# Shaping a minibinder for a GNAT acetyltransferase

A tryptophan on a loop of the target lies against two aromatic side chains of a 69-residue minibinder. The target is a GNAT family acetyltransferase from Actinomycetes.

Target sequence: MSVDVRLHHHDADQARRIVDELVSLYLAVYPDGGEFHSEDRYRRQLGGHMQAPGWELVTATAKGELVGYAYGFPLSAQTRWWSGIQQPVPAGFTQESGTRTFALSELLVRPSWQHRGIGRALHHELLGTRAEERSTLLADPDNFVAQAAYRSWGWRKITKLQPSWNGAPLYDVLTRPGGQLRSG

Starting binder sequence: MRRYTDKELREKLEEYLREVFPSLDGLSDEEMEEAVDKAEEILWRNGFPQGFELTEEEKREFEEWLRRR

A model of the two together, with the target as the first chain:
């Protein structure tokens, strides 16, 4: 028998009811994550991100269980997202208006459910409805499987960025053009 | 850019908040931890906590939150 995986969209108010499940899956994906991937830090991250106007979550469920999710939010004019850039970028690259860049902040699939296309489905479902001119994400350079997936989905490396706290990776900054990719 | 442990970042944030908002000196340890959590949440709302200083708008939001507690 095939197992149906169902995708659902949530705004922040709707997601508040399932925060504990989101945290639990995060910890399952990063079981040896140390302080950077700690429960307390992730709860603060998630709670803060959920206050961003336009925050959106897509969940994947199978047999009534959460098996994956992705969330992101538009970068506001007050964004701090770009402040850790470690290599020069083109003039204007970091300017934000609230409608230019959607930041894909998390994309997670429960380890026992990986390699079944769920990550791709979550990615396409979340980003397929966004109207921003581009998306961005921070990718661990040592996660070769994720890097390959992002490349195949149209992401390109542009620069590097390191958050200011200890244990944070030196991330690759990837961008992807928005949903308008048609040549004219 | 300075790199901080999570503990160091929270300590710097607390020190900063006490300097900017003298009313925090009257809080219990538990109340102060809640205040630091709130400030960090505001910083995360704008992406990552890439530093610990609040903007003028963020200070007004934090002060309003304090008043309602």

The structures are computed, as is every judgment that a change strengthens, weakens or preserves binding; nothing is measured. Each trial alters the working design, meaning the best binder so far, and is compared with it. Residues belong to the binder unless identified as the target's.

## The loop after helix 3

What does F48Y do, given that Phe48 rests against target Trp81, Leu138 and Trp165?

Predicted binding is essentially unchanged, so Phe48 stays. The tyrosine hydrogen-bonds to the backbone of target Trp81 and exchanges target Leu138 for Leu161 and Pro163. This largely nonpolar patch seems to accept either aromatic ring.

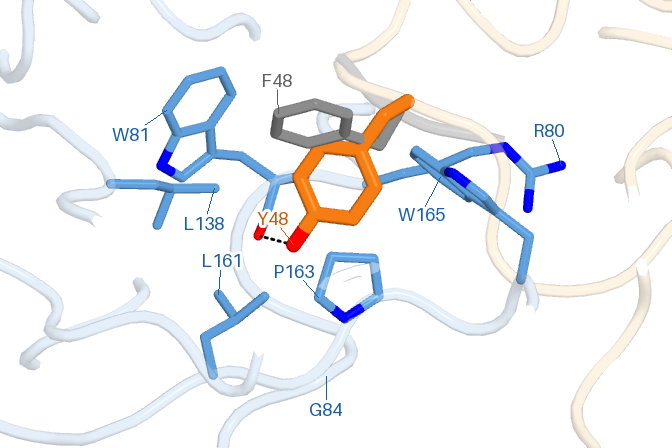
F48Y, with the old side chain gray, the new one orange, and target residues including Trp81, Leu138 and Trp165 blue. The close-ups each come from a single predicted structure, whose polar contacts are dashed; some don't hold up in repeat predictions, and the text doesn't count them.

Leu24 in helix 2 has no lasting target contact, while Gln50 lies against target Ser83. How do L24V and Q50D fare together?

The pair is predicted to be harmless, but brings no gain and is not kept. Val24 remains out of contact, and Asp50 hydrogen-bonds to target Ser83 and Ser164. These bonds may merely replace bonds to water.

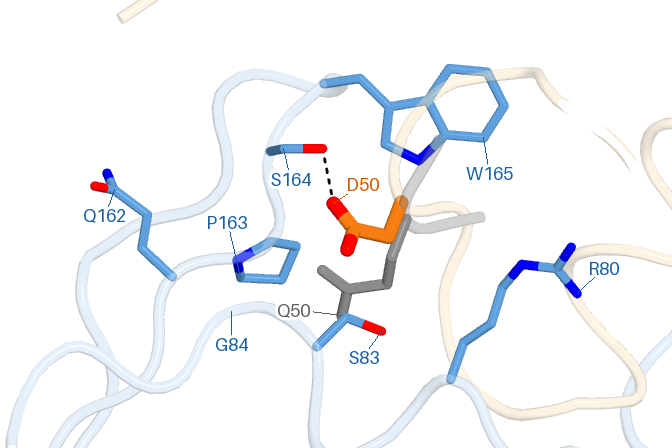
Q50D beside target Ser83 and Ser164.

What if Q50S alone shortens that same neighbor of target Ser83?

Predicted binding holds about level, and Gln50 remains. Ser50 hydrogen-bonds to the backbone of target Arg80 and Trp81, but Gly47 loses its bond to target His49 and Phe48 its contact with target Trp81. The changes plausibly cancel.

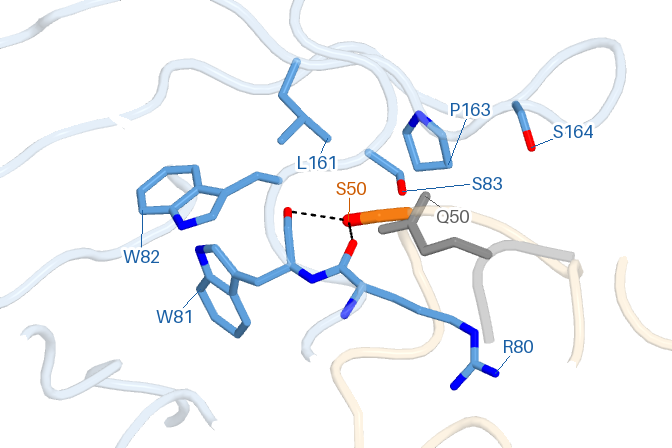
Q50S among target Arg80, Trp81, Ser83 and Ser164.

## Helix 3 and the adjoining loop

Glu41 in helix 3 leans on target Gln51. What follows from E41L?

Predicted binding is improved, and Leu41 enters the working design. The leucine sits against target Gly47, while Trp44 gains contact with target Arg41. Glycine leaves a helix surface exposed, which a nonpolar side chain probably covers at less cost than a charged one.

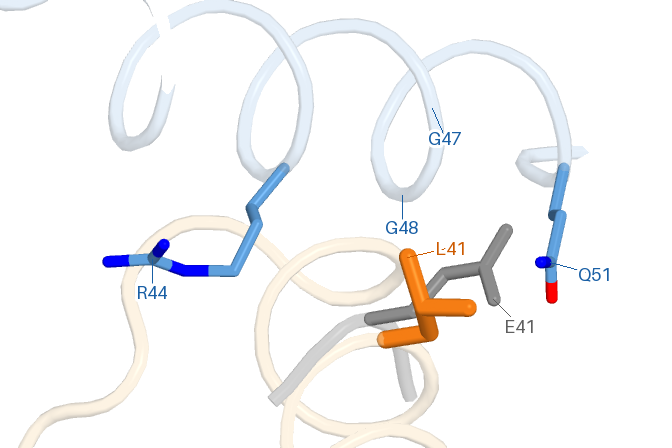
E41L facing target Arg44, Gly47, Gly48 and Gln51.

Phe48 now touches target Trp81 and Leu138. How does the design respond to F48L?

There is a large predicted loss, and Phe48 is retained. Leucine reaches target Leu138 and Pro163 but not Trp81, and Arg3 loses its hold on the target loop around Trp165. Since tyrosine is tolerated, the position appears to need a broad aromatic ring.

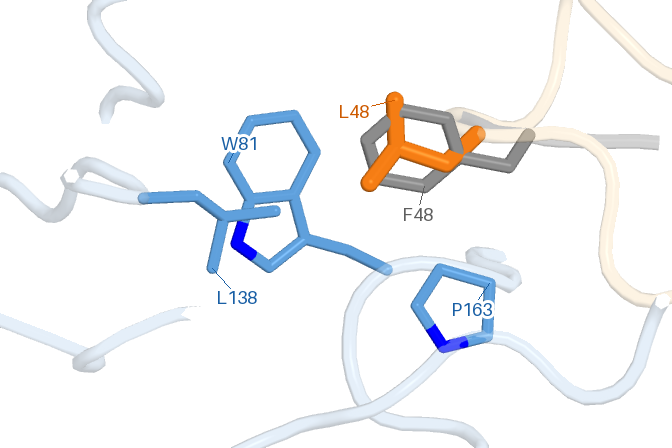
F48L with target Trp81, Leu138 and Pro163.

Loop residue Leu54 only grazes target Arg80. What happens with L54D?

The variant is a far poorer predicted binder and is dropped. It cannot be placed reliably on the target, so contacts offer no explanation. Leu54 may support the binder's own fold in a way that a charged residue cannot.

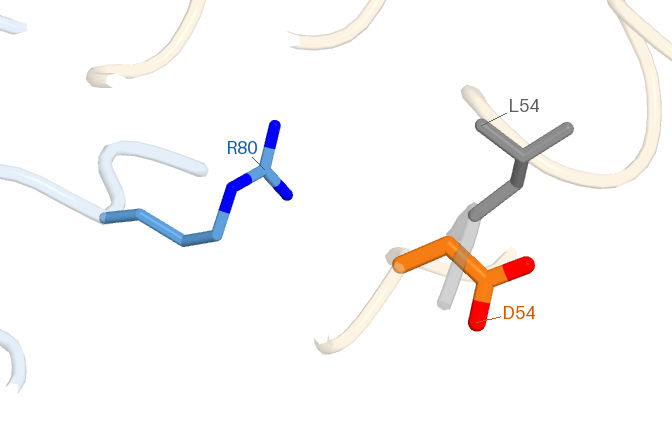
L54D near target Arg80.

Asn46, at the end of helix 3, hydrogen-bonds to target Ser76, touches target Gln78, and bonds through its backbone to target Thr79 and Arg80. What is the effect of N46Y?

Predicted binding is reduced, so Asn46 stays. Tyrosine keeps the backbone bonds and lies along target Gln78, Thr79 and Arg80, but loses the bond to target Ser76. Its ring may be too bulky to settle comfortably here.

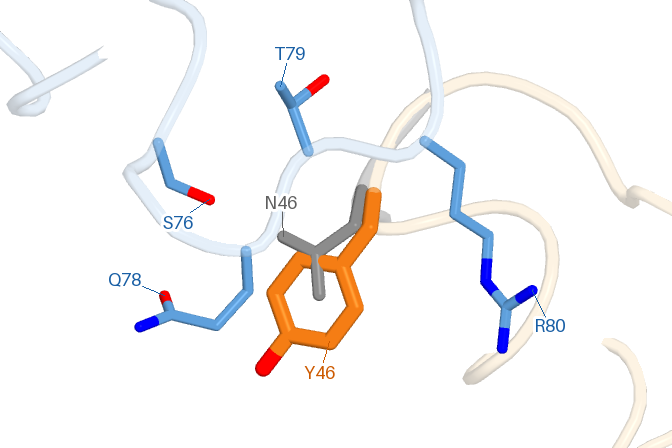
N46Y alongside target Ser76, Gln78, Thr79 and Arg80.

## The N-terminal segment and helix 1

Asp6 in helix 1 forms a salt bridge with target Arg44, and both touches target Glu35 and bonds to it through the backbone. What does D6K bring?

The substitution is predicted to be very harmful and is discarded. Lys6 merely brushes target Glu35, and the salt bridge is gone. Putting a positive charge near target Arg44 likely turns attraction into repulsion.

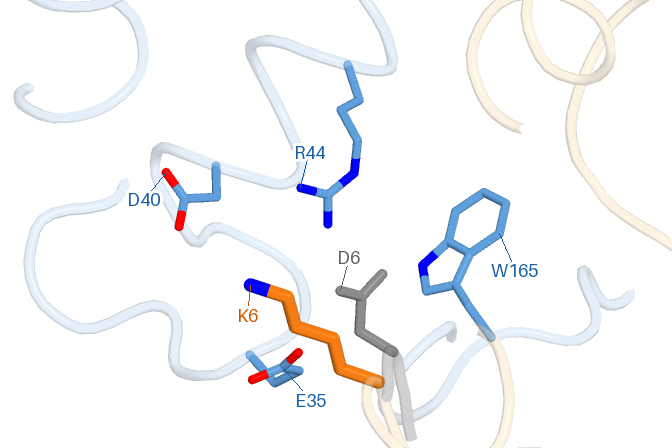
D6K with target Glu35, Asp40, Arg44 and Trp165.

Arg3, in the opening loop, touches target Gln162 and hydrogen-bonds to the backbone of target Trp165 and Ala168. Arg45 in helix 3 meets target Gln51 and Ala52. How do R3F and R45Q act together?

Predicted binding is sharply reduced, and both arginines stay. The modelling finds no dependable arrangement of the complex. Phenylalanine cannot make the side-chain hydrogen bonds of Arg3, but either substitution could be responsible.

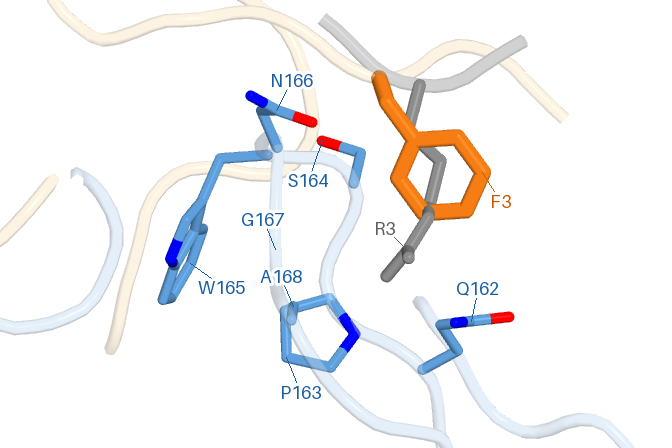
R3F beside the target loop from Gln162 to Ala168.

Lys7 in helix 1 makes only glancing contact with target Glu35. What comes of K7I?

The result is a predicted loss, so Lys7 remains. Ile7 has no persistent target contact, and Gln50 loses a bond to the backbone of target Ser164. Weak attraction to target Glu35 may matter, though the contacts explain little.

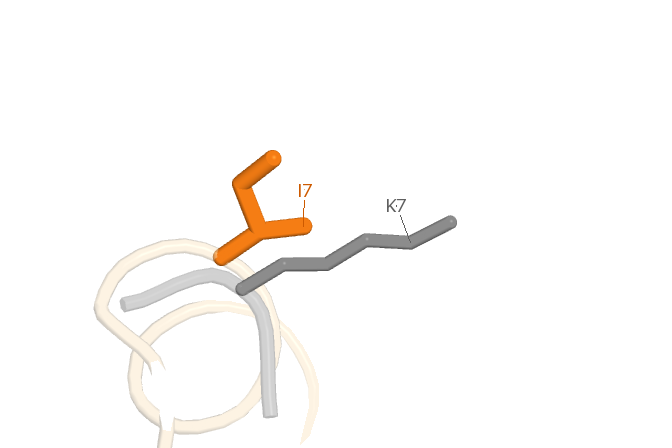
K7I, with no target residue close enough to be drawn.

## Helix 3 between target Arg44 and Arg80

Trp44 nestles among target Arg41, Arg44, Gln45, Gly48, His49 and Trp165. How does W44S turn out?

It yields a poorer predicted binder and is set aside. Ser44 touches only target Gly48, the binder shifts, and Arg3 loses its loop contacts. The large indole probably anchors the binder by spanning a target helix and loop.

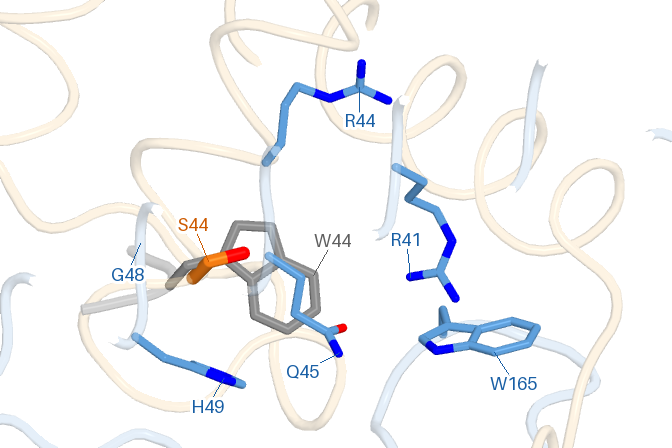
W44S amid target Arg41, Arg44, Gln45, Gly48, His49 and Trp165.

With Asp6 engaging target Glu35 and Arg44, and Leu41 covering target Gly47, what do D6G and L41E do?

Together they are predicted to be harmful, and neither is kept. Gly6 retains the backbone bond but not the salt bridge, while Glu41 touches target Gly47 and hydrogen-bonds to target Gln51. Undoing E41L probably contributes, and the missing salt bridge may too.

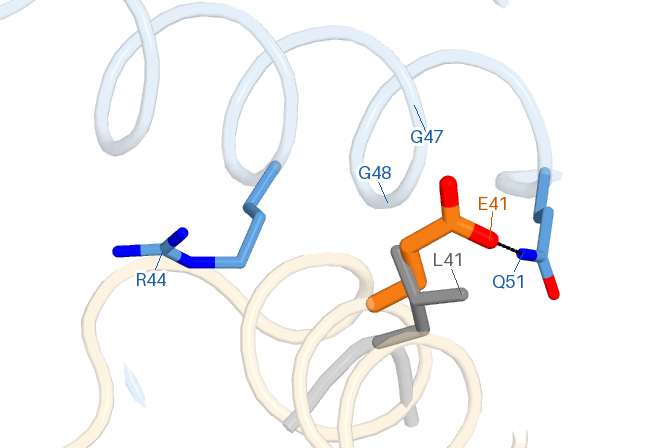
L41E opposite target Arg44, Gly47, Gly48 and Gln51.

Asn46 still meets target Ser76, Gln78, Thr79 and Arg80. Where does N46H lead?

It leads to a predicted loss, leaving Asn46 in place. Histidine preserves the hydrogen bonds, including the one to target Ser76, and spreads onto target Thr79 and Arg80 as tyrosine does. Ring bulk therefore fits both results better than a missing bond.

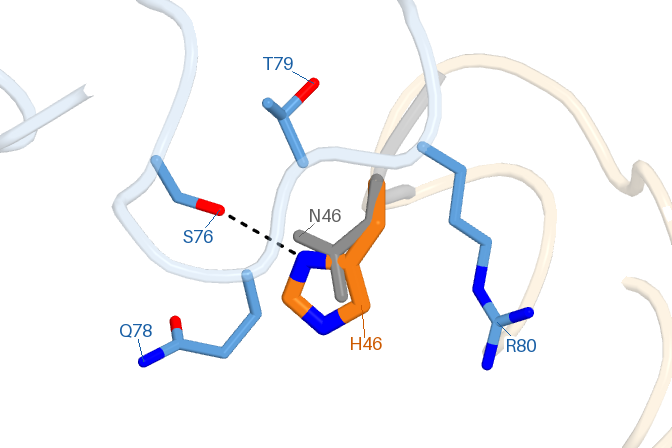
N46H next to target Ser76, Gln78, Thr79 and Arg80.

Glu40 lies against target Arg44 in a salt bridge, whereas Ile42 has no stable target contact. What results from E40H with I42L?

The pair is predicted to be helpful, and both join the working design. His40 stays against target Arg44 without the salt bridge, and Leu42 skims target Arg80. Thr5 also gains contact with target Asn166, and Leu41 with target Gly48. This trial alone cannot apportion the credit.

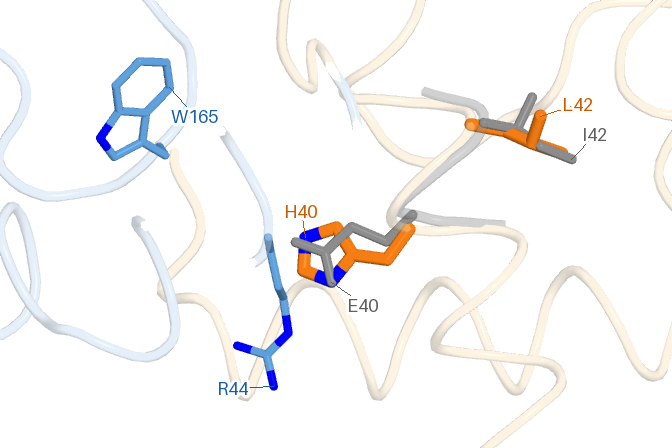
E40H and I42L with target Arg44 and Trp165.

His40 now rests on target Arg44. What happens when H40E restores the glutamate?

Predicted binding is about the same, so His40 is carried forward. The salt bridge returns with no evident benefit. This points to I42L as the source of the preceding gain, perhaps through the binder's internal packing, since Leu42 hardly reaches the target.

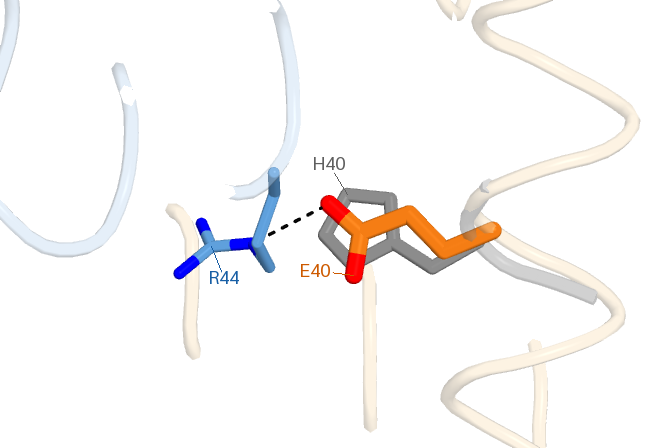
H40E beside target Arg44.

Leu43 makes only faint contact with target Arg80. How does L43M fare?

It gives a predicted gain and is adopted. Met43 and Asn46 now both lie against target Arg80, and the Gln50 backbone bonds to it, although Asn46 lets go of target Ser76 and Gln78. Methionine's longer, flexible chain may follow the arginine's nonpolar stem more closely.

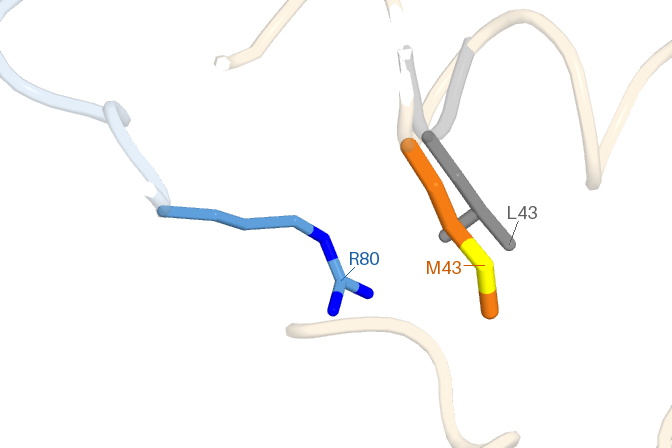
L43M beside target Arg80.

## The whole interface

The best design overall carries E40H, E41L, I42L and L43M, all in helix 3. It is a far better predicted binder than the starting design, and its interface is modelled with confidence.

Final binder sequence: MRRYTDKELREKLEEYLREVFPSLDGLSDEEMEEAVDKAHLLMWRNGFPQGFELTEEEKREFEEWLRRR

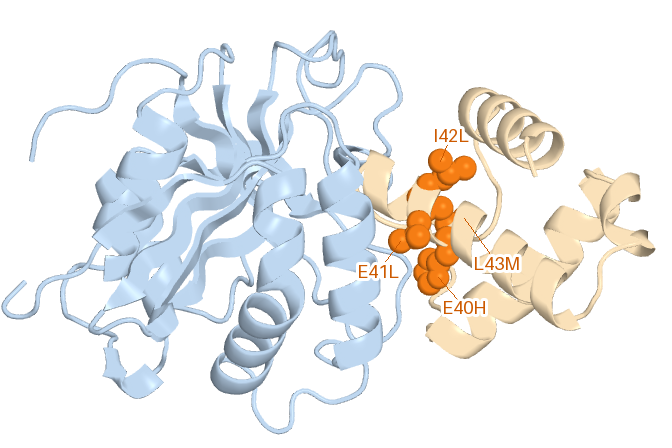
The final complex, with the target pale blue, the binder pale orange, and side chains that differ from the start as orange spheres.

## What this target wants

The predictions favor two aromatic anchors: tryptophan at binder position 44, between the target's Arg44 to His49 stretch and its Trp165, and phenylalanine or tyrosine at 48, by target Trp81. Around them, they favor nonpolar side chains on helix 3, with leucine at 41, probably leucine at 42, and methionine at 43 against target Arg80.

Among polar positions, they favor aspartate at 6, near target Arg44 (although Asp37 holds that salt bridge in the final model), and a compact asparagine at 46. Position 40 accepts histidine or glutamate, and 50 accepts glutamine, serine or aspartate, so an added hydrogen bond or salt bridge need not improve predicted binding.

The predictions disfavor shrinking either anchor, lysine at 6, rings at 46, and replacing Arg3 and Arg45 together. They also disfavor isoleucine at 7 and aspartate at 54, showing that a residue with little target contact is not necessarily free to change.